# Fitting a minibinder to a surface of methionines and charges

How do you get a small helical protein to hold a surface that is both oily and charged? Our site mixes methionines and aromatic rings with glutamates, lysines and arginines. Burying the first kind releases water, while burying the second is costly without a polar partner.

Our target is a protein, although it is annotated as RNA signal recognition particle 4.5S RNA: MEGMERYVDGFLLPIAKDKVNEYREMAQKSGEIWRELGALEYYECVGDDLDVEDMVSFKKAANASEDETVIFSWVVFESKEHRDRVNEALMSDPRIKEMMESGVEPPFDYRRMAYGGFKTLVRL

We start from this 64-residue minibinder: MSEEQKKRIDEIIEELIAEVEKAKRKGNKESIYGLAWVVVRQLRFLPSNSDSKEAVERLLEALQ

A model of the two together, with the target as the first chain:
Amino acid sequence: MEGMERYVDGFLLPIAKDKVNEYREMAQKSGEIWRELGALEYYECVGDDLDVEDMVSFKKAANASEDETVIFSWVVFESKEHRDRVNEALMSDPRIKEMMESGVEPPFDYRRMAYGGFKTLVRL
Amino acid sequence: MSEEQKKRIDEIIEELIAEVEKAKRKGNKESIYGLAWVVVRQLRFLPSNSDSKEAVERLLEALQ
């Protein structure tokens, strides 16, 4: 009960380097839904300085090839209860149907995406 | 939209439906939440024409 502060959903996925702009356009619109449903913060980040040695890199963690980069993203909520409510609201949101537009293939493979929820351990 | 693009999109939709139904059978709420956000990210690329409309509706229904 004490320390029941912000909760974070995290995402990690490999993506072809030439698909990042397509992904950015999608992420902008999906992030707006997160925020409208009550998320406190939303970040989508693309890999930049990922070449590390003698430790697990984000490229290794995402199983990214040399032709790929990594998207690292997260969403911040007031609490786990709040995060659960936002996710439940998403599943019944009528705007989901309104977003359908084209038959262009997605710029990423969802089966390679890591997803999970995290409790705040330290916040300064 | 090409016939091949329709086929690939339909396959993605059917795979998502199967994964959602699997997660629901297991009672895995975390997987359902992740799949819901996959659906939101995918909807920008899903056709709204009549050929795929039923499949998309099945996907949204499966999420409920």

Every structure and outcome here is computed, and none has been tested at the bench. Each round is compared with the baseline, the best design so far, and only improvements carry forward.

## Round 1: E19D and L43M

We shorten binder Glu19 in helix 1 to aspartate, and change Leu43 in helix 2 to methionine. The starting design has no reliable placement, so their contacts are unknown. Once both substitutions are made, the binder is predicted to grip more tightly, and this becomes our baseline.

Asp19 hydrogen-bonds to target Tyr110, while Met43 lies against target Ile96 and Met100, a plausible home for a flexible nonpolar chain. We cannot divide the credit.

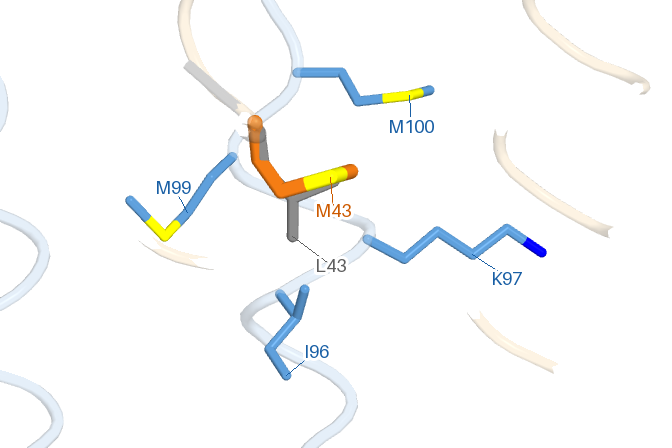
L43M beside target Ile96 and Met100, with the old side chain gray, the new one orange and target residues blue. Here and below, any dashes link polar atoms that lie close in one sampled model; a bond that most other predictions lack is treated as absent in the text.

## Round 2: L16F

Binder Leu16, in helix 1, rests on target Tyr110, and we try phenylalanine. The prediction labels L16F affinity-reducing. No dependable complex emerges, perhaps because the ring needs more room than leucine.

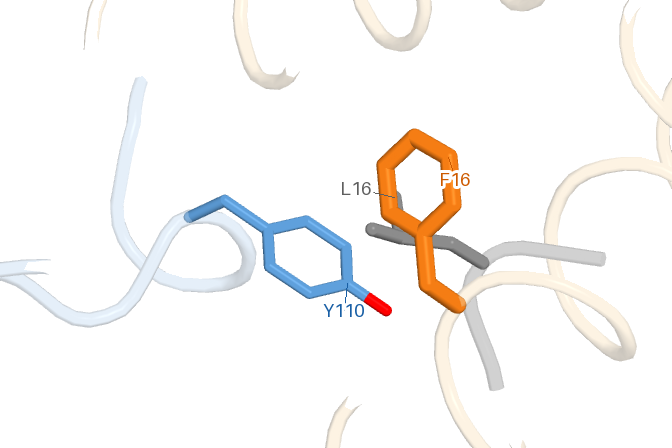
L16F beside target Tyr110.

## Round 3: L16Y and G34S

The same leucine becomes tyrosine, while binder Gly34, which grazes target Met113 and Tyr115 from helix 2, becomes serine. What this pair does to predicted binding is reduce it sharply. The placement becomes uncertain. Both residues grow, so either could cause crowding.

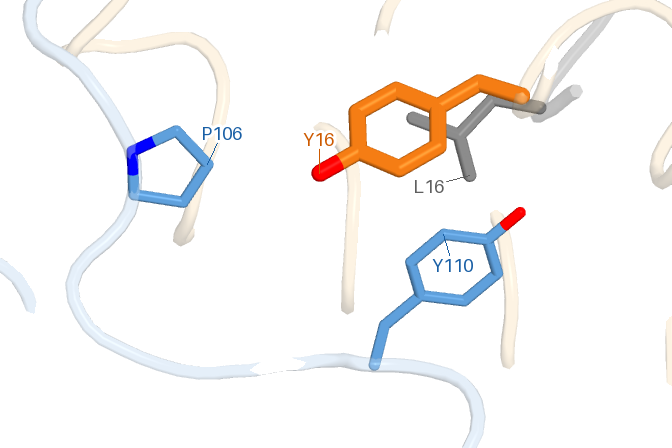
L16Y with target Pro106 and Tyr110.

## Round 4: W37Y and V38Y

In helix 2, binder Trp37 touches target Phe11 and Trp34 and hydrogen-bonds to Asn87, while binder Val38 meets target Tyr110. Making both tyrosine is expected to weaken binding. We get no trustworthy structure, but a smaller ring at 37 or extra bulk at 38 could spoil the fit.

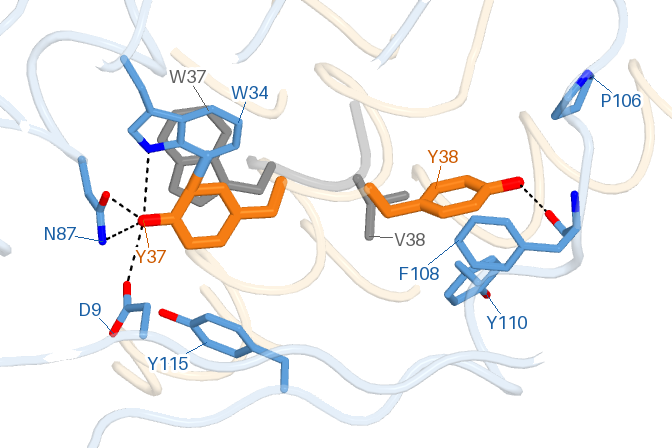
W37Y and V38Y with target Trp34, Asn87 and Tyr110.

## Round 5: R44S

Binder Arg44, in helix 2, lies along target Glu25, Met26 and Lys29 and forms a salt bridge with Glu101. Once it becomes serine, the modelled grip is about as tight as before, so arginine stays.

Serine only brushes target Met26, Lys29, Met99 and Ser102. Why is so much contact dispensable? Possibly repulsion from Lys29 offsets arginine's salt bridge.

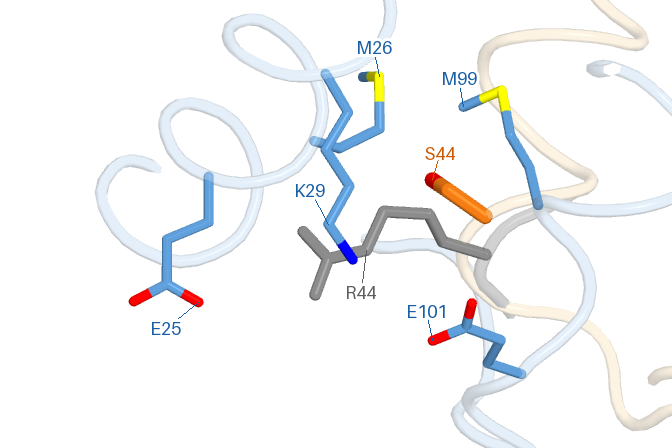
R44S with target Met26, Lys29 and Glu101.

## Round 6: Y33F

Binder Tyr33, in helix 2, covers target Arg83, Asp84, Asn87 and Tyr115 and hydrogen-bonds to Glu88. Removing its hydroxyl is computed to be affinity-neutral, and we keep tyrosine. Phenylalanine preserves the packing, and binder Phe45 picks up target Glu22. The hydrogen bond appears expendable.

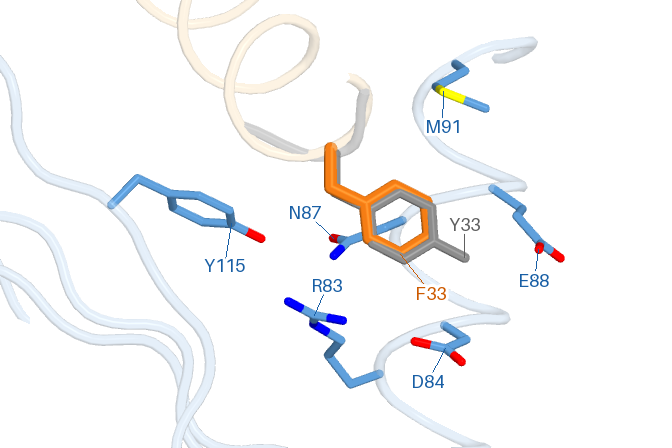
Y33F with target Arg83, Asn87, Glu88 and Tyr115.

## Round 7: R8L and D19I

In helix 1, binder Arg8 makes a salt bridge with target Glu105, and binder Asp19 bonds to target Tyr110. What leucine and isoleucine do in their places is greatly reduce predicted binding. No convincing pose remains. Neither new side chain can make those polar links, though we cannot tell which loss matters more.

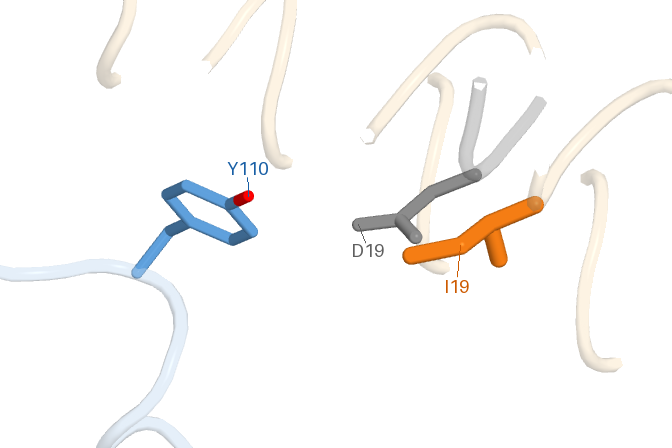
D19I beside target Tyr110.

## Round 8: E15W

Binder Glu15, in helix 1, leans on target Arg111. E15W is expected to leave binding as it is, so the baseline stands. Trp15 contacts target Tyr110 and Arg111, with a backbone hydrogen bond to Tyr110, and binder Leu35 reaches that tyrosine too. These added contacts do not explain the flat result.

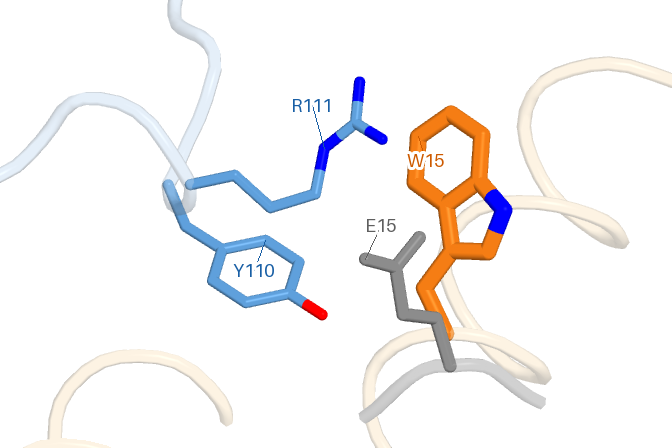
E15W with target Tyr110 and Arg111.

## Round 9: E30P and R44L

Binder Glu30, paired with target Arg83, becomes proline, and binder Arg44, paired with target Glu101, becomes leucine. With both made, the predicted grip loosens, and the pose is unresolved. Since serine is tolerated at 44, I suspect position 30, through its lost charge or proline's effect on helix 2, but neither substitution is tested alone.

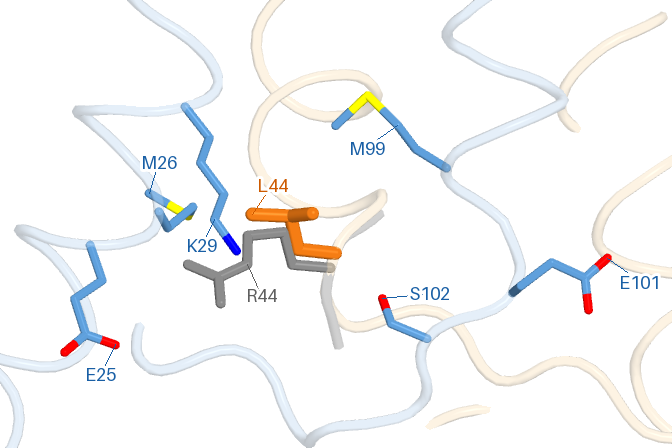
R44L with target Met26, Lys29 and Glu101.

## Round 10: F45I

Binder Phe45 ends helix 2 against target Met26, Val104, Pro106 and Pro107, its backbone bonded to that of Val104. F45I is expected to weaken binding. We have no reliable new contacts, but a branched chain probably cannot reproduce a flat ring's fit against prolines.

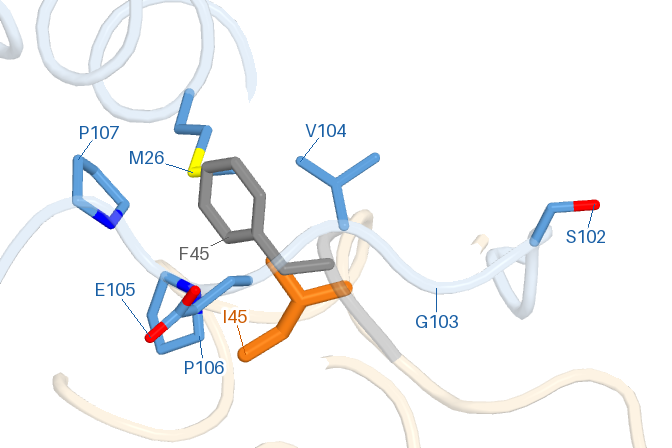
F45I with target Met26, Val104, Pro106 and Pro107.

## Round 11: L63Y

Over in helix 3, binder Leu63 just reaches target Met91. What L63Y does to modelled binding is reduce it. The docking becomes uncertain, and so light an original contact offers little explanation.

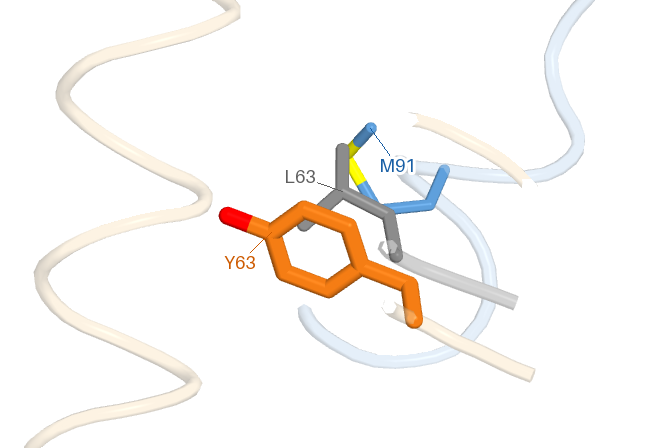
L63Y beside target Met91.

## Round 12: R44K

We return to binder Arg44, between target Lys29 and Glu101, and keep the charge with lysine. R44K is expected to leave binding about the same, so arginine remains. Lys44 touches target Met26 and makes backbone hydrogen bonds with Glu101 and Ser102, which may compensate for the vanished salt bridge.

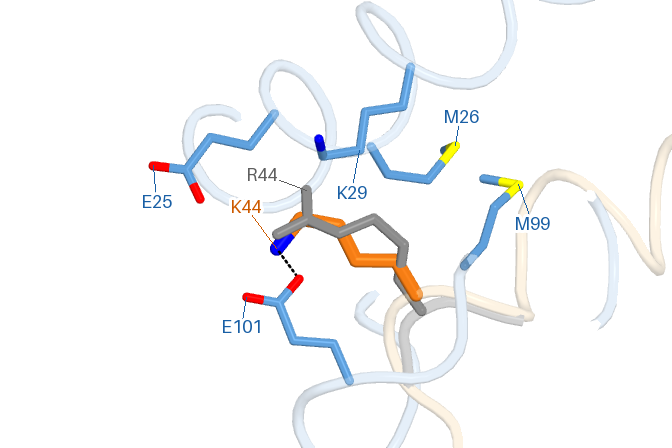
R44K with target Met26, Lys29 and Glu101.

## Round 13: R41M

Binder Arg41, in helix 2, sits against target Phe11 and Met26 and forms a salt bridge with target Glu44. Once R41M is made, the binder is predicted to hold more tightly, and we adopt it.

Met41 nestles against target Tyr23, Met26 and Ala27. Binder Leu35 gains target Tyr110, and binder Trp37 gains target Phe108. Burying a charge among these nonpolar neighbours probably costs more than the salt bridge repays.

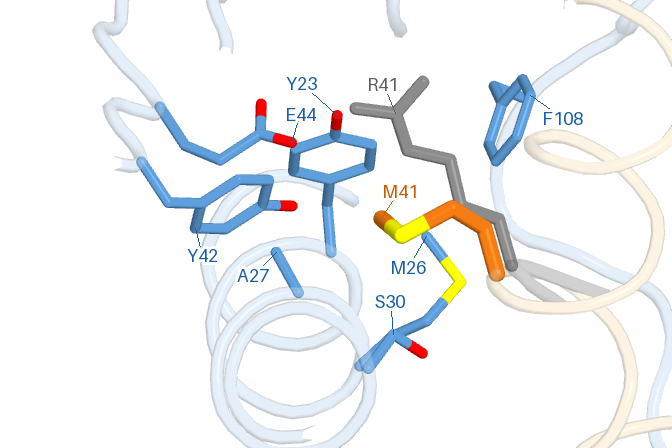
R41M with target Tyr23, Met26, Ala27 and Glu44.

## Round 14: L16F

On this baseline, binder Leu16 both touches target Tyr110 and makes a backbone hydrogen bond to it. We try phenylalanine again, and the computed verdict is strongly affinity-reducing, with no credible pose. Every variant with a ring here has lost ground, which suggests a tight space.

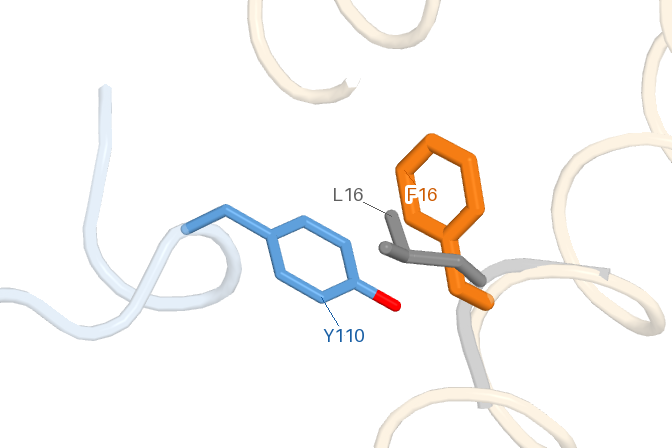
L16F next to target Tyr110.

## Round 15: R44Y

Binder Arg44 now touches target Met99 and the like-charged Lys29, while still pairing with Glu101. What R44Y does to predicted binding is improve it greatly, giving us a new baseline.

Tyr44 spreads across target Glu25, Met26, Lys29, Met99, Glu101 and Ser102, with backbone hydrogen bonds to the last two. Binder Val40 gains target Met99, and binder Phe45 gains target Phe108 and a backbone bond to Gly103, although binder Ile9, Leu35 and Trp37 give up contacts.

Remember that lysine makes similar backbone bonds without benefit, albeit on an earlier baseline. The likelier advantage is a broad, neutral ring that fills the space without repelling target Lys29.

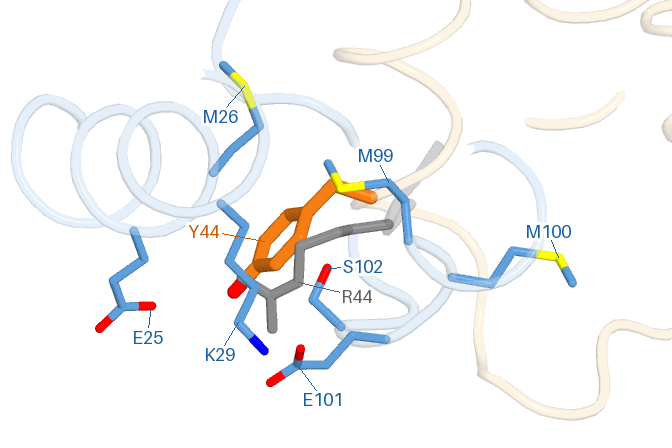
R44Y with target Glu25, Met26, Lys29, Met99, Glu101 and Ser102.

## Round 16: I12L and S48R

Binder Ile12, in helix 1, contacts target Pro106, and binder Ser48, in the loop after helix 2, skims target Met100 and Glu101. I12L with S48R is expected to improve binding, and both carry forward.

Leu12 meets target Tyr110, and Arg48 lies against target Glu101. Elsewhere, binder Gln5 bonds to the backbone of target Gly103, while binder Leu16 and Phe45 lose backbone bonds. Better packing or charge attraction could be responsible, and we cannot separate them.

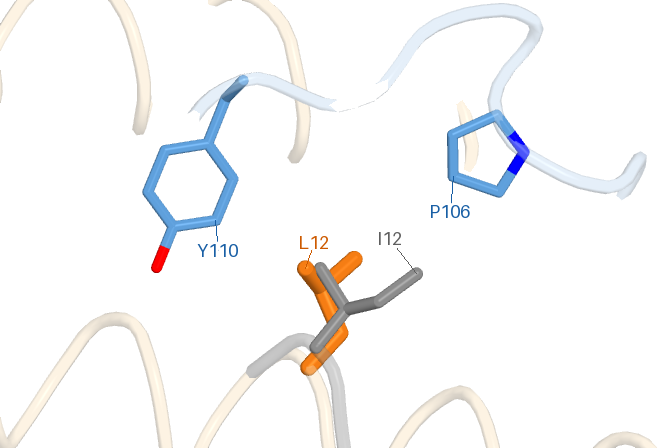
I12L with target Pro106 and Tyr110.

## Round 17: I32L

Binder Ile32, in helix 2, presses on target Met91. Once it becomes leucine, the predicted grip is looser. Leu32 hardly reaches that methionine, and binder Trp37 and Met41 lose target Ile33 and Phe11, respectively. The position of the branch seems to matter.

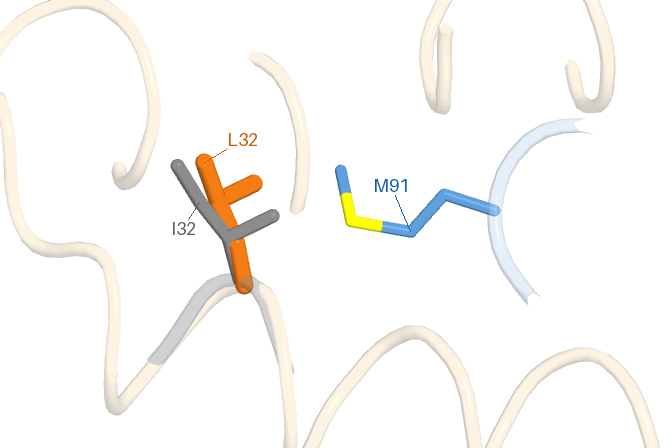
I32L beside target Met91.

## Round 18: A36L

Binder Ala36, in helix 2, makes glancing contact with target Leu90 and Met91. The prediction marks A36L as affinity-reducing. Leucine packs against both, and target Asn87, yet binder Gln5, Ile32 and Tyr33 lose contacts as others gain them. The bulk may nudge the binder out of its better seating.

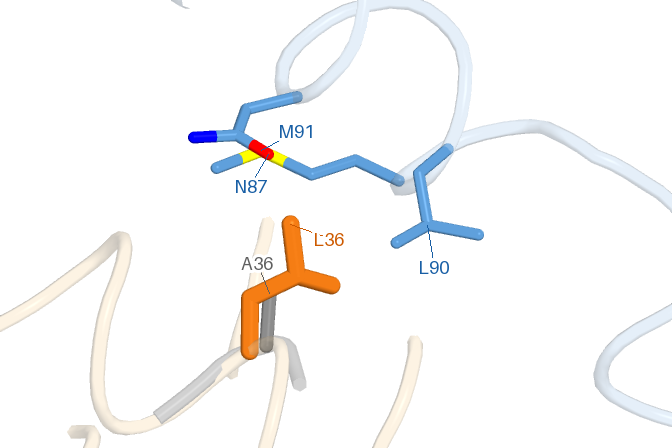
A36L with target Asn87, Leu90 and Met91.

## Round 19: W37K and M41G

Binder Trp37 contacts target Ile33, Trp34, Asn87 and Leu90, while binder Met41 sits among target Phe11, Met26, Trp34, Phe108 and Met113. What lysine and glycine do in their places is cut predicted binding severely.

Lys37 reaches target Phe11 and Trp34, pairs with Glu44 and hydrogen-bonds to Ser73, but Gly41 scarcely meets the target. The polar links apparently cannot replace the lost nonpolar bulk.

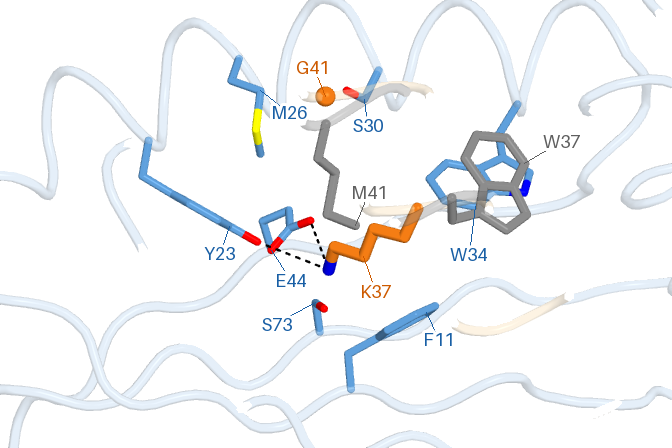
W37K and M41G with target Phe11, Met26, Trp34, Glu44 and Ser73.

## What this target wants

The best design comes from round 16 and is predicted to bind far better than the start. It carries I12L, E19D, R41M, L43M, R44Y and S48R: MSEEQKKRIDELIEELIADVEKAKRKGNKESIYGLAWVVVMQMYFLPRNSDSKEAVERLLEALQ

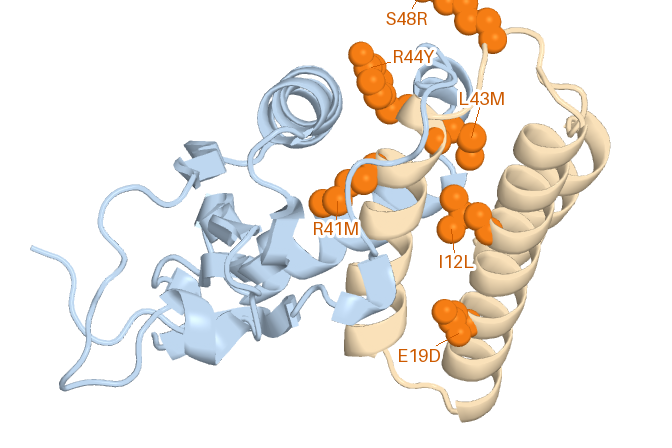
The final complex, with the target pale blue, the binder pale orange and side chains that differ from the start as orange spheres.

So what do the predictions favor? They favor a largely nonpolar face on binder helix 2: methionine at 41 among the target's aromatics and methionines, tyrosine at 44 between its helix and loop, and phenylalanine at 45 against its prolines. Position 32 prefers isoleucine to leucine, and 33 accepts either tyrosine or phenylalanine. Binder Trp37 and Met43 suit this face too, though their evidence comes from paired substitutions.

Around that core, they favor binder leucines at 12 and 16 against target Tyr110, and polar partners at binder Arg8, Asp19, Glu30 and Arg48. Of these positions, only 16 is tested alone.

They disfavor rings at binder positions 16 and 63, leucine's bulk at 36, and a buried charge at 41. At this site, predicted binding seems to reward a side chain that fits its neighbours more than one that simply adds contacts.